User: The target is a cupin from Actinomycetes.

Target sequence: MTVTPIDLFASFIRLHQDGQVHAEQPVFDPGWDGWQLMAFHVETDADVHADYWEVHPDAEELVSCLTGGIRLYLRPEQPEEEEEEIRLAAGKAVIVPRGRWHRIELDAPGDIVSITLPRCSRLEKRTESDARASAPDPVGALDRPPVSEH

Starting minibinder: MEELREVVRKLKNGEGKFVENQERAREIIDELVEEAKHGEIGDMEELEELLKQSARDFAELIAKEKDQKRRNAYYFLMKFARAAVNQIFR

Predicted starting complex, target first:
């Protein structure tokens, strides 16, 4: 039996309940609903799809920053609340609670590893109205002056 | 549905502009999800097969792509197609 290295950034790693770990080519298996580990090298907010919210209703998710830096945002549960920001420097991780919508922006280019249960996962685009509401133009609370536009 | 097949084919063959084609693929999947939610899809079995096949095609593109930025875009499209299946059929 030969142990060979895998390219972590080109593999989807499947974590089986019986303790097996499979690192196959990045081929989506529509029947696979178990745990997976994925690594990404990212350079820009577009690389992390910062304008989409994501949710995993069936499990918690580990999001880790190995190099660079990321900001993870939790979507407010009440309309009057702001997005909750969690900054992750290199070597830090967060466990996203089950059912919490979240998105990511970058502080610096780097590498992200996630451990995800993708079953029932969903995506929603964060609208321009949502983006403006999260920008520094809220009623009364921030030091930054609001952007005054037509 | 045929528009999604066409844009996936363009991505597989390297036809047209990558940024435009990957954005269009995302938009079409969004539109199909909304149409399905409103009962506007005539063949739901075909839709399920198309979305699942699209996810597989994007996965194959990831495996073949040398540029990390394009691999990440294909990964997002694969995830997006998978999320669409979840939203419609689960």
């Amino acid at each position: 039996m030969t142990v060979t290295p895998i390219d972590l950034f080109a593999s989807f790693i499947r974590l089986h309940q019986d303790g097996q770990v499979h690192a196959e080519q990045p081929v989506f298996d529509p029947g696979w609903d178990g745990w997976q580990l994925m690594a990404f090298h990212v350079e820009t907010d577009a690389d992390v799809h910062a304008d989409y919210w994501e949710v995993h209703p069936d499990a918690e998710e580990l999001v880790s920053c190995l190099t660079g830096g990321i900001r993870l945002y939790l979507r407010p549960e009440q309309p009057e609340e702001e997005e909750e920001e969690i900054r992750l420097a290199a070597g830090k991780a967060v466990i996203v609670p089950r059912g919490r919508w979240h998105r990511i922006e970058l502080d610096a280019p780097g590498d992200i590893v996630s451990i995800t249960l993708p079953r029932c996962s969903r995506l929603e685009k964060r609208t321009e109205s949502d983006a403006r509401a999260s920008a520094p133009d809220p009623v009364g609370a921030l030091d930054r002056p609001p952007v005054s536009e037509h | 549905m045929e528009e999604l097949r066409e844009v996936v084919r363009k991505l597989k063959n390297g036809e047209g502009k990558f940024v435009e084609n990957q954005e269009r693929a995302r938009e079409i999947i969004d539109e199909l999800v909304e149409e399905a939610k409103h009962g506007e899809i005539g063949d739901m079995e075909e839709l399920e097969e198309l979305l699942k096949q699209s996810a597989r095609d994007f996965a194959e593109l990831i495996a073949k792509e040398k540029d990390q930025k394009r691999r990440n875009a294909y990964y997002f499209l694969m995830k997006f197609a998978r999320a669409a299946v979840n939203q419609i059929f689960r």

All structures here are modeled, so every effect on binding is a prediction rather than a measurement. What does Ala83→Val do in the binder?

Expert: It ranks higher and becomes the incumbent. On helix 4, valine keeps alanine's contacts with target Arg122 and Leu123 and also reaches Phe28. Extra hydrophobic packing may help, though the whole binder shifts too.

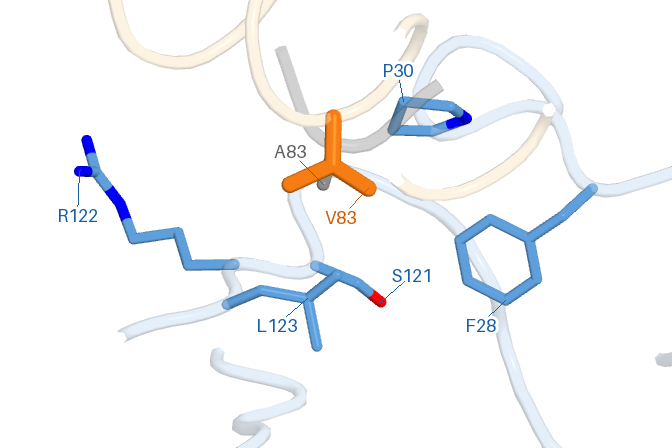
Ala83→Val near target Phe28, Arg122 and Leu123, with the old side chain gray, the new one orange and target residues blue. Dashes in these pictures mark polar contacts in a single prediction; the text counts only contacts that most of the models share.

User: What about Ile62→Leu, Arg71→Leu and Lys79→Tyr?

Expert: Predicted affinity decreases sharply, and the binder cannot be placed reliably. In the incumbent, Ile62 touches target Pro26, Arg71 hydrogen-bonds to the backbone of target Phe9, and Lys79 forms a salt bridge with target Glu54. Losing those polar links may be costly.

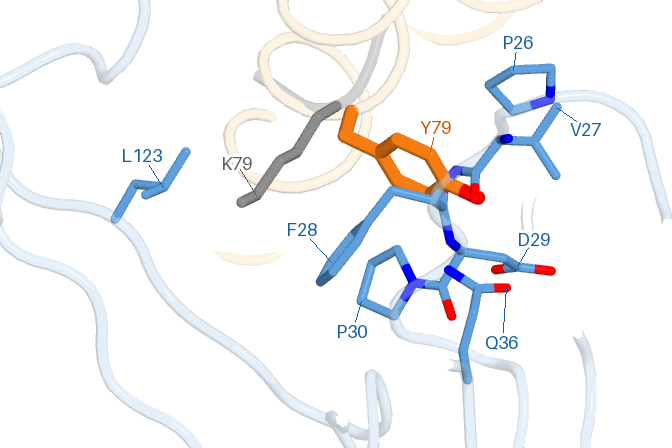
Lys79→Tyr laid onto the incumbent's pose, near target Phe28, Gln36 and Leu123.

User: And Arg26→Met, Asp30→Glu and Ala63→Glu?

Expert: This design ranks lower. Binder positions 26 and 30 still contact target Tyr52, and Glu63 meets target Gln25 more fully than alanine does. Binder Arg71 loses its hydrogen bond to target Phe9, a possible cause that cannot be traced to one replacement.

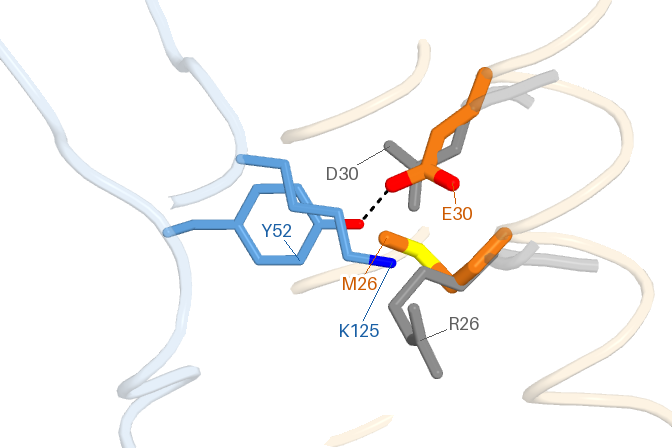
Asp30→Glu and Arg26→Met beside target Tyr52 and Lys125.

User: How does Ile62→Phe fare?

Expert: It is far inferior by the score. Isoleucine on helix 3 rests against target Pro26. The larger ring may fit poorly here, but there is no trustworthy pose to confirm that.

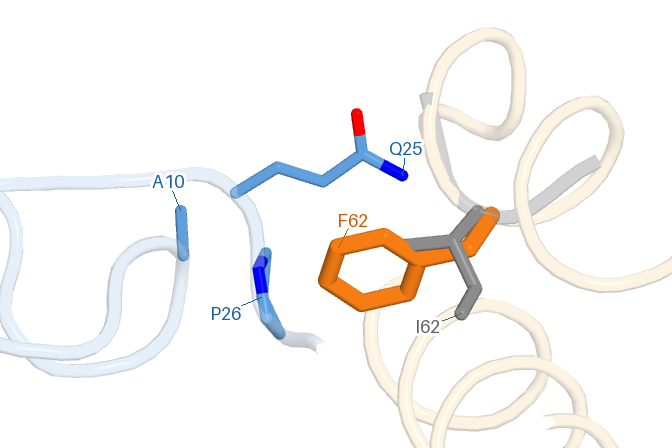
Ile62→Phe laid onto the incumbent's pose, near target Ala10, Gln25 and Pro26.

User: What happens with Arg26→Lys?

Expert: Predicted affinity increases, making this the incumbent. On helix 2, arginine lies against target Tyr52 but near the similarly charged Lys125. Lysine keeps the packing, hydrogen-bonds to target His49 and pairs with Asp51, suggesting a better placed charge.

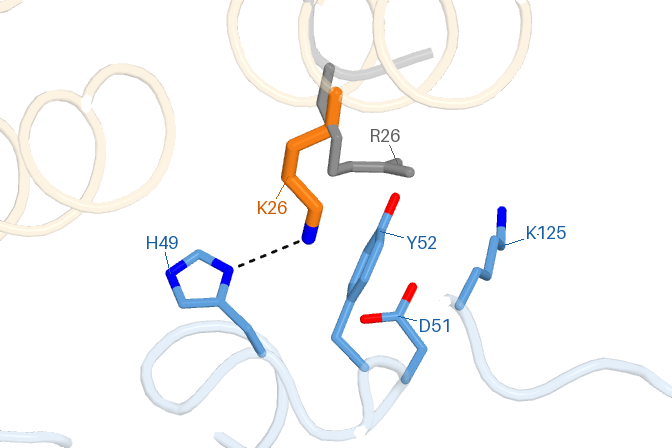
Arg26→Lys among target His49, Asp51, Tyr52 and Lys125.

User: And Lys26→His, Asp30→Trp and Met78→Leu?

Expert: The design ranks far lower and has no dependable pose. The replacements affect Lys26's salt bridge to target Asp51, Asp30's contact with target Lys125, and Met78's packing against target Val27 and Phe28. Their effects cannot be separated.

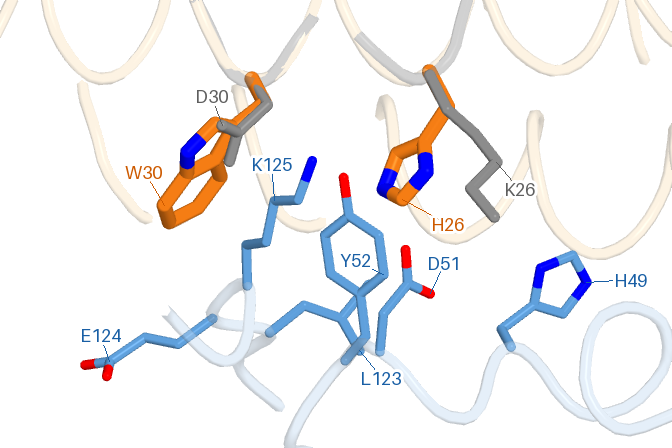
Lys26→His and Asp30→Trp laid onto the incumbent's pose, near target Asp51, Tyr52 and Lys125.

User: What does Ile62→Phe do with binder Lys26 present?

Expert: It is again predicted to weaken binding greatly. Phenylalanine keeps the contact with target Pro26, but binder Lys26 loses its links to target His49 and Asp51. The added bulk may disturb the fit at a distance.

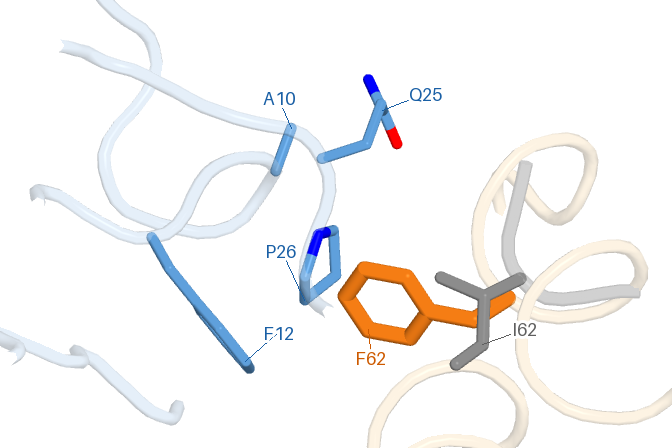
Ile62→Phe near target Ala10, Phe12 and Pro26.

User: How about Phe80→Leu with Gln87→Asp?

Expert: The pair is superior by the score and is carried forward. Leucine contacts target Tyr52 and Leu123, as phenylalanine does. Asp87 trades glutamine's hydrogen bond to the target Leu123 backbone for a salt bridge with Arg122. That pairing plausibly helps, though neither replacement is tested alone.

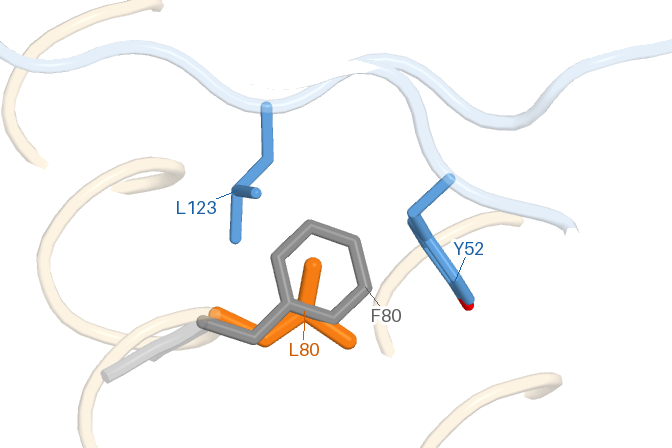
Phe80→Leu beside target Tyr52 and Leu123.

User: What about Gln68→Thr, Val83→Asn and Arg90→Trp?

Expert: Predicted affinity decreases. Thr68 loses target His41, and Asn83 gives up target Phe28 while hydrogen-bonding to the Leu123 backbone. Trp90 removes a positive charge near target Arg122 but finds no stable partner. The lost packing may outweigh the gains.

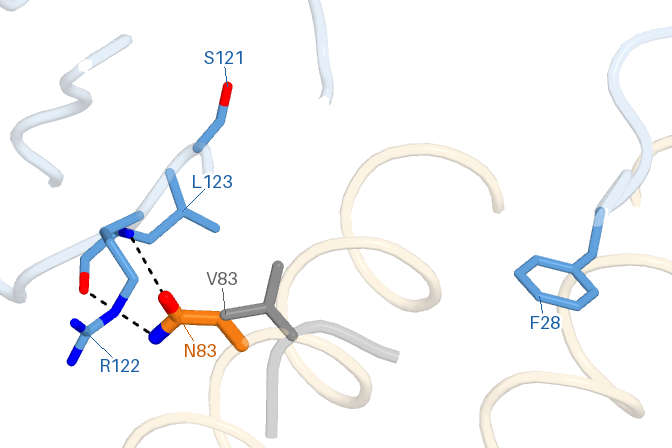
Val83→Asn near target Phe28, Arg122 and Leu123.

User: And Lys79→Met?

Expert: It ranks lower. Methionine preserves the packing against target Phe28 and Leu123 but cannot form the salt bridge with Glu54, which suggests that lysine's charge matters.

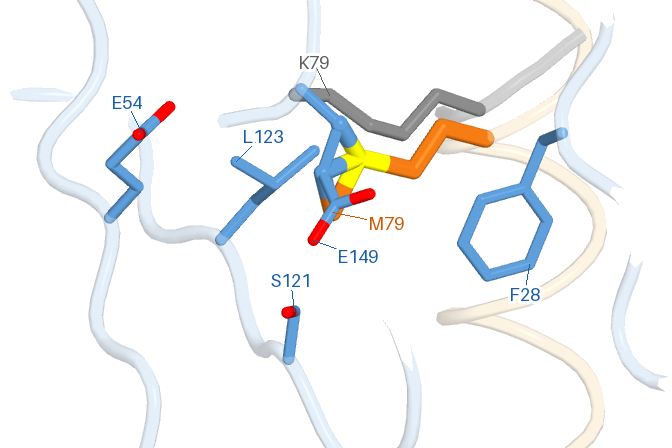
Lys79→Met near target Phe28, Glu54 and Leu123.

User: What follows from Phe18→Gly, Met78→Phe and Lys79→Leu?

Expert: Predicted affinity decreases steeply. The binder shifts, its position 78 moves from target Val27 to Phe28 and Pro30, and Leu79 loses the bridge to target Glu54. Binder position 18 has no lasting target contact either way, though glycine could destabilize helix 2.

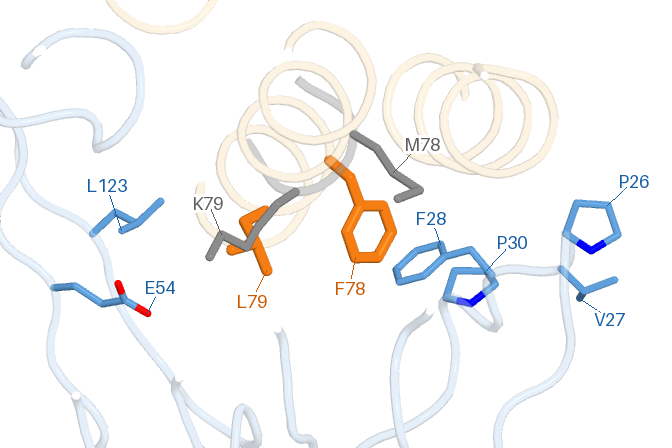
Met78→Phe and Lys79→Leu near target Phe28, Pro30 and Glu54.

User: How does Arg90→His compare?

Expert: It ranks about the same, so the incumbent stays. This loop replacement removes a like charge near target Arg122 without making a steady contact, so that repulsion seems unimportant.

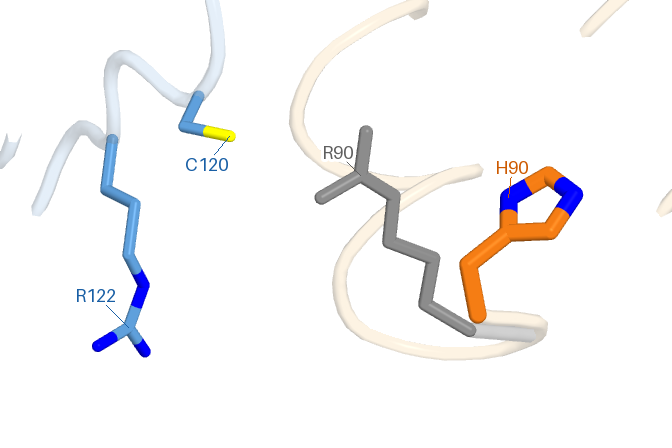
Arg90→His near target Cys120 and Arg122.

User: And Gln68→Glu?

Expert: Predicted affinity is essentially unchanged, and glutamine is kept. It packs against target His41, whereas glutamate hydrogen-bonds to that residue's backbone and touches Phe9, apparently an even trade.

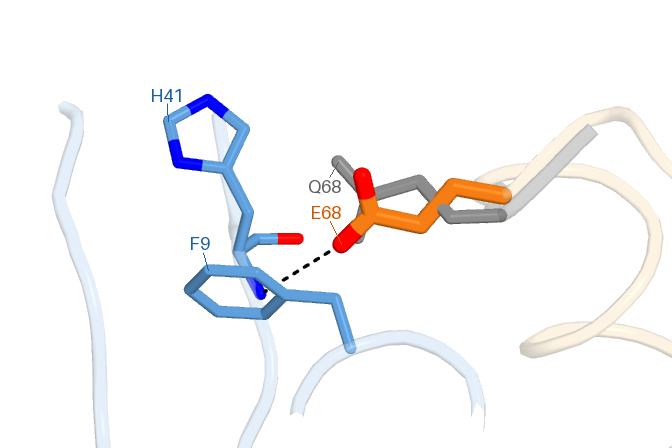
Gln68→Glu beside target Phe9 and His41.

User: What about Asn72→Pro with Asn86→Lys?

Expert: This design is inferior by the score. Pro72 retains contact with target Phe40, and binder position 86 only grazes the target either way, but binder Lys69 loses its salt bridge to target Asp47. Proline may distort helix 4.

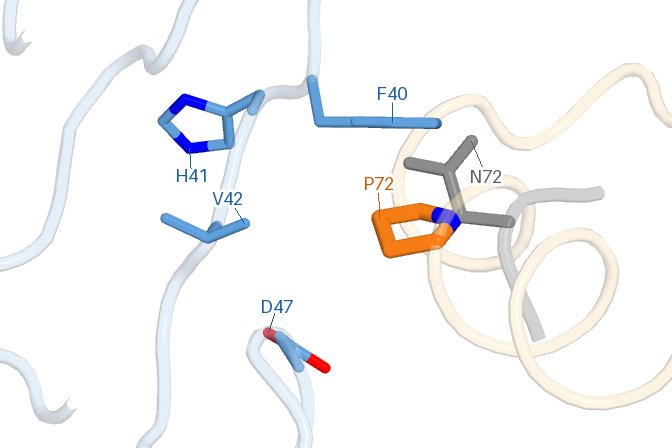
Asn72→Pro near target Phe40, His41 and Asp47.

User: And Ile62→Pro, Tyr75→Trp and Asn86→Glu?

Expert: Together they are predicted to weaken binding. Pro62 loses target Pro26, and Glu86 has no steady partner. Trp75 gains target Phe9 and Ala10 but leaves Val27, Phe28 and Phe40. Both the altered packing and a proline in helix 3 could contribute.

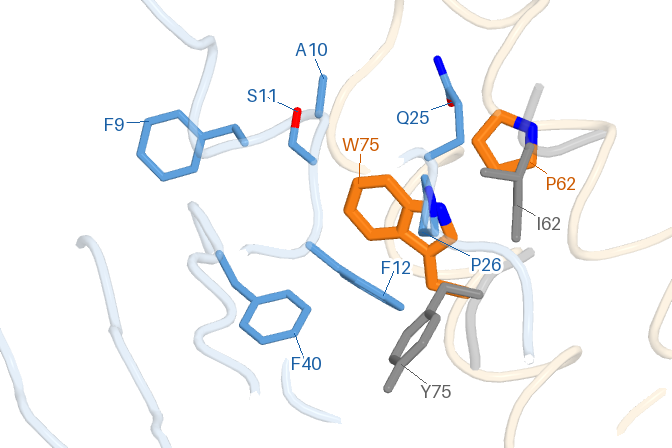
Tyr75→Trp and Ile62→Pro near target Phe9, Phe12, Pro26 and Phe40.

User: How do Lys79→Val and Asn86→Val fare?

Expert: They rank lower. Val86 packs more closely against target Pro30, but Val79 cannot pair with target Glu54, and binder Leu80 loses target Tyr52 and Leu123. This again fits a need for lysine's charge.

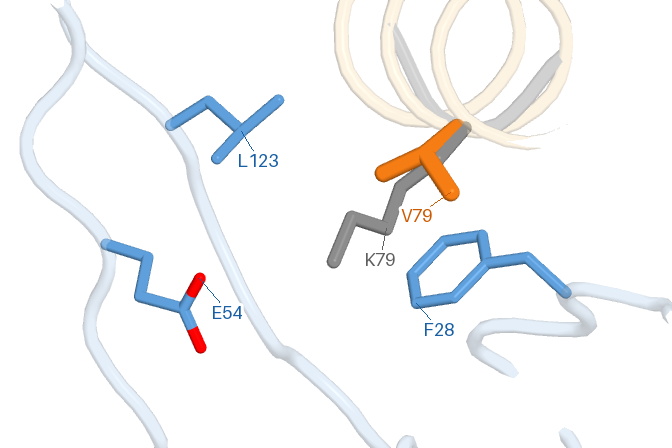
Lys79→Val near target Phe28, Glu54 and Leu123.

User: What about Lys52→Tyr, Ile62→Phe and Val83→Ala?

Expert: The combination is predicted to strengthen binding and becomes the incumbent. Binder position 52, previously without a stable contact, now meets target Phe28 and Pro30. The pose shifts, Phe62 reaches target Ala10 and Phe12 as well as Pro26, and Ala83 releases target Phe28, which gains contacts along helix 3. This rearrangement may explain why Phe62, so costly alone, is accommodated here, but no single replacement can take the credit.

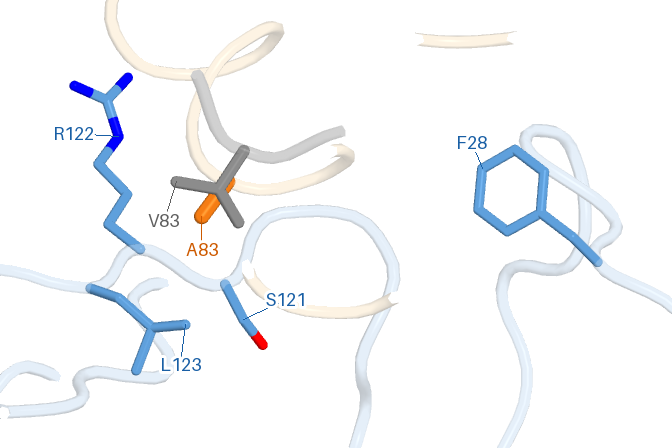
Val83→Ala near target Phe28, Arg122 and Leu123.

User: And Phe76→Val with Asn86→Tyr?

Expert: The design ranks far lower. The smaller Val76 keeps target His49 but loses target Tyr52 and Leu123. Tyr86 still touches target Cys120 but lacks asparagine's hydrogen bonds to the Arg119 and Ser121 backbone. Either loss could matter.

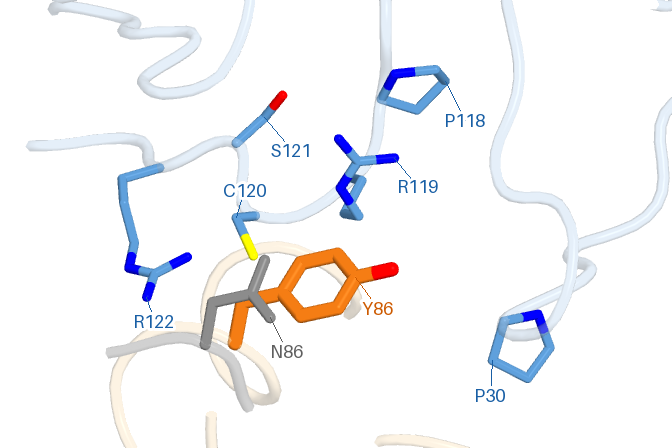
Asn86→Tyr near target Arg119, Cys120 and Ser121.

User: Which design is best overall, and what does this target want?

Expert: The incumbent, carrying Arg26→Lys, Lys52→Tyr, Ile62→Phe, Phe80→Leu and Gln87→Asp, ranks far higher than the start, and its interface is confidently predicted.

Its sequence: MEELREVVRKLKNGEGKFVENQERAKEIIDELVEEAKHGEIGDMEELEELLYQSARDFAELFAKEKDQKRRNAYYFLMKLARAAVNDIFR

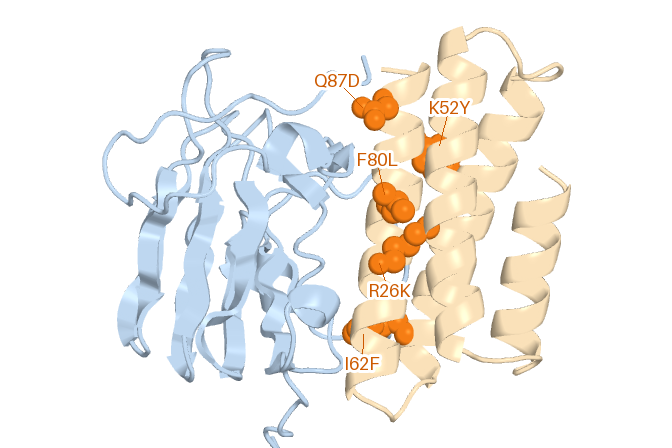
The final complex, with the target pale blue, the binder pale orange and side chains that differ from the start as orange spheres.

The predictions favor hydrophobic packing from helices 3 and 4, supported by matched charges. On helix 4, Tyr75 covers target Phe12, Met38 and Phe40, while Phe76 and Leu80 meet target Tyr52 and Leu123. Lys79 pairs with target Glu54, Lys69 with target Asp47 and Asp87 with target Arg122, while Arg71 and Asn86 hydrogen-bond to the target backbone. On helix 2, lysine is preferred to arginine at position 26.

On helix 3, the aromatic binder residues Tyr52 and Phe62 are favored as a set with the small Ala83 on helix 4. In the starting background, valine ranks higher at binder position 83.

The predictions argue against removing the charge at binder position 79 or introducing Phe62 alone into a Val83 design. Less certainly, since these replacements come in groups, they also disfavor prolines in the contacting helices, a smaller side chain at 76 and a bulky one at 86.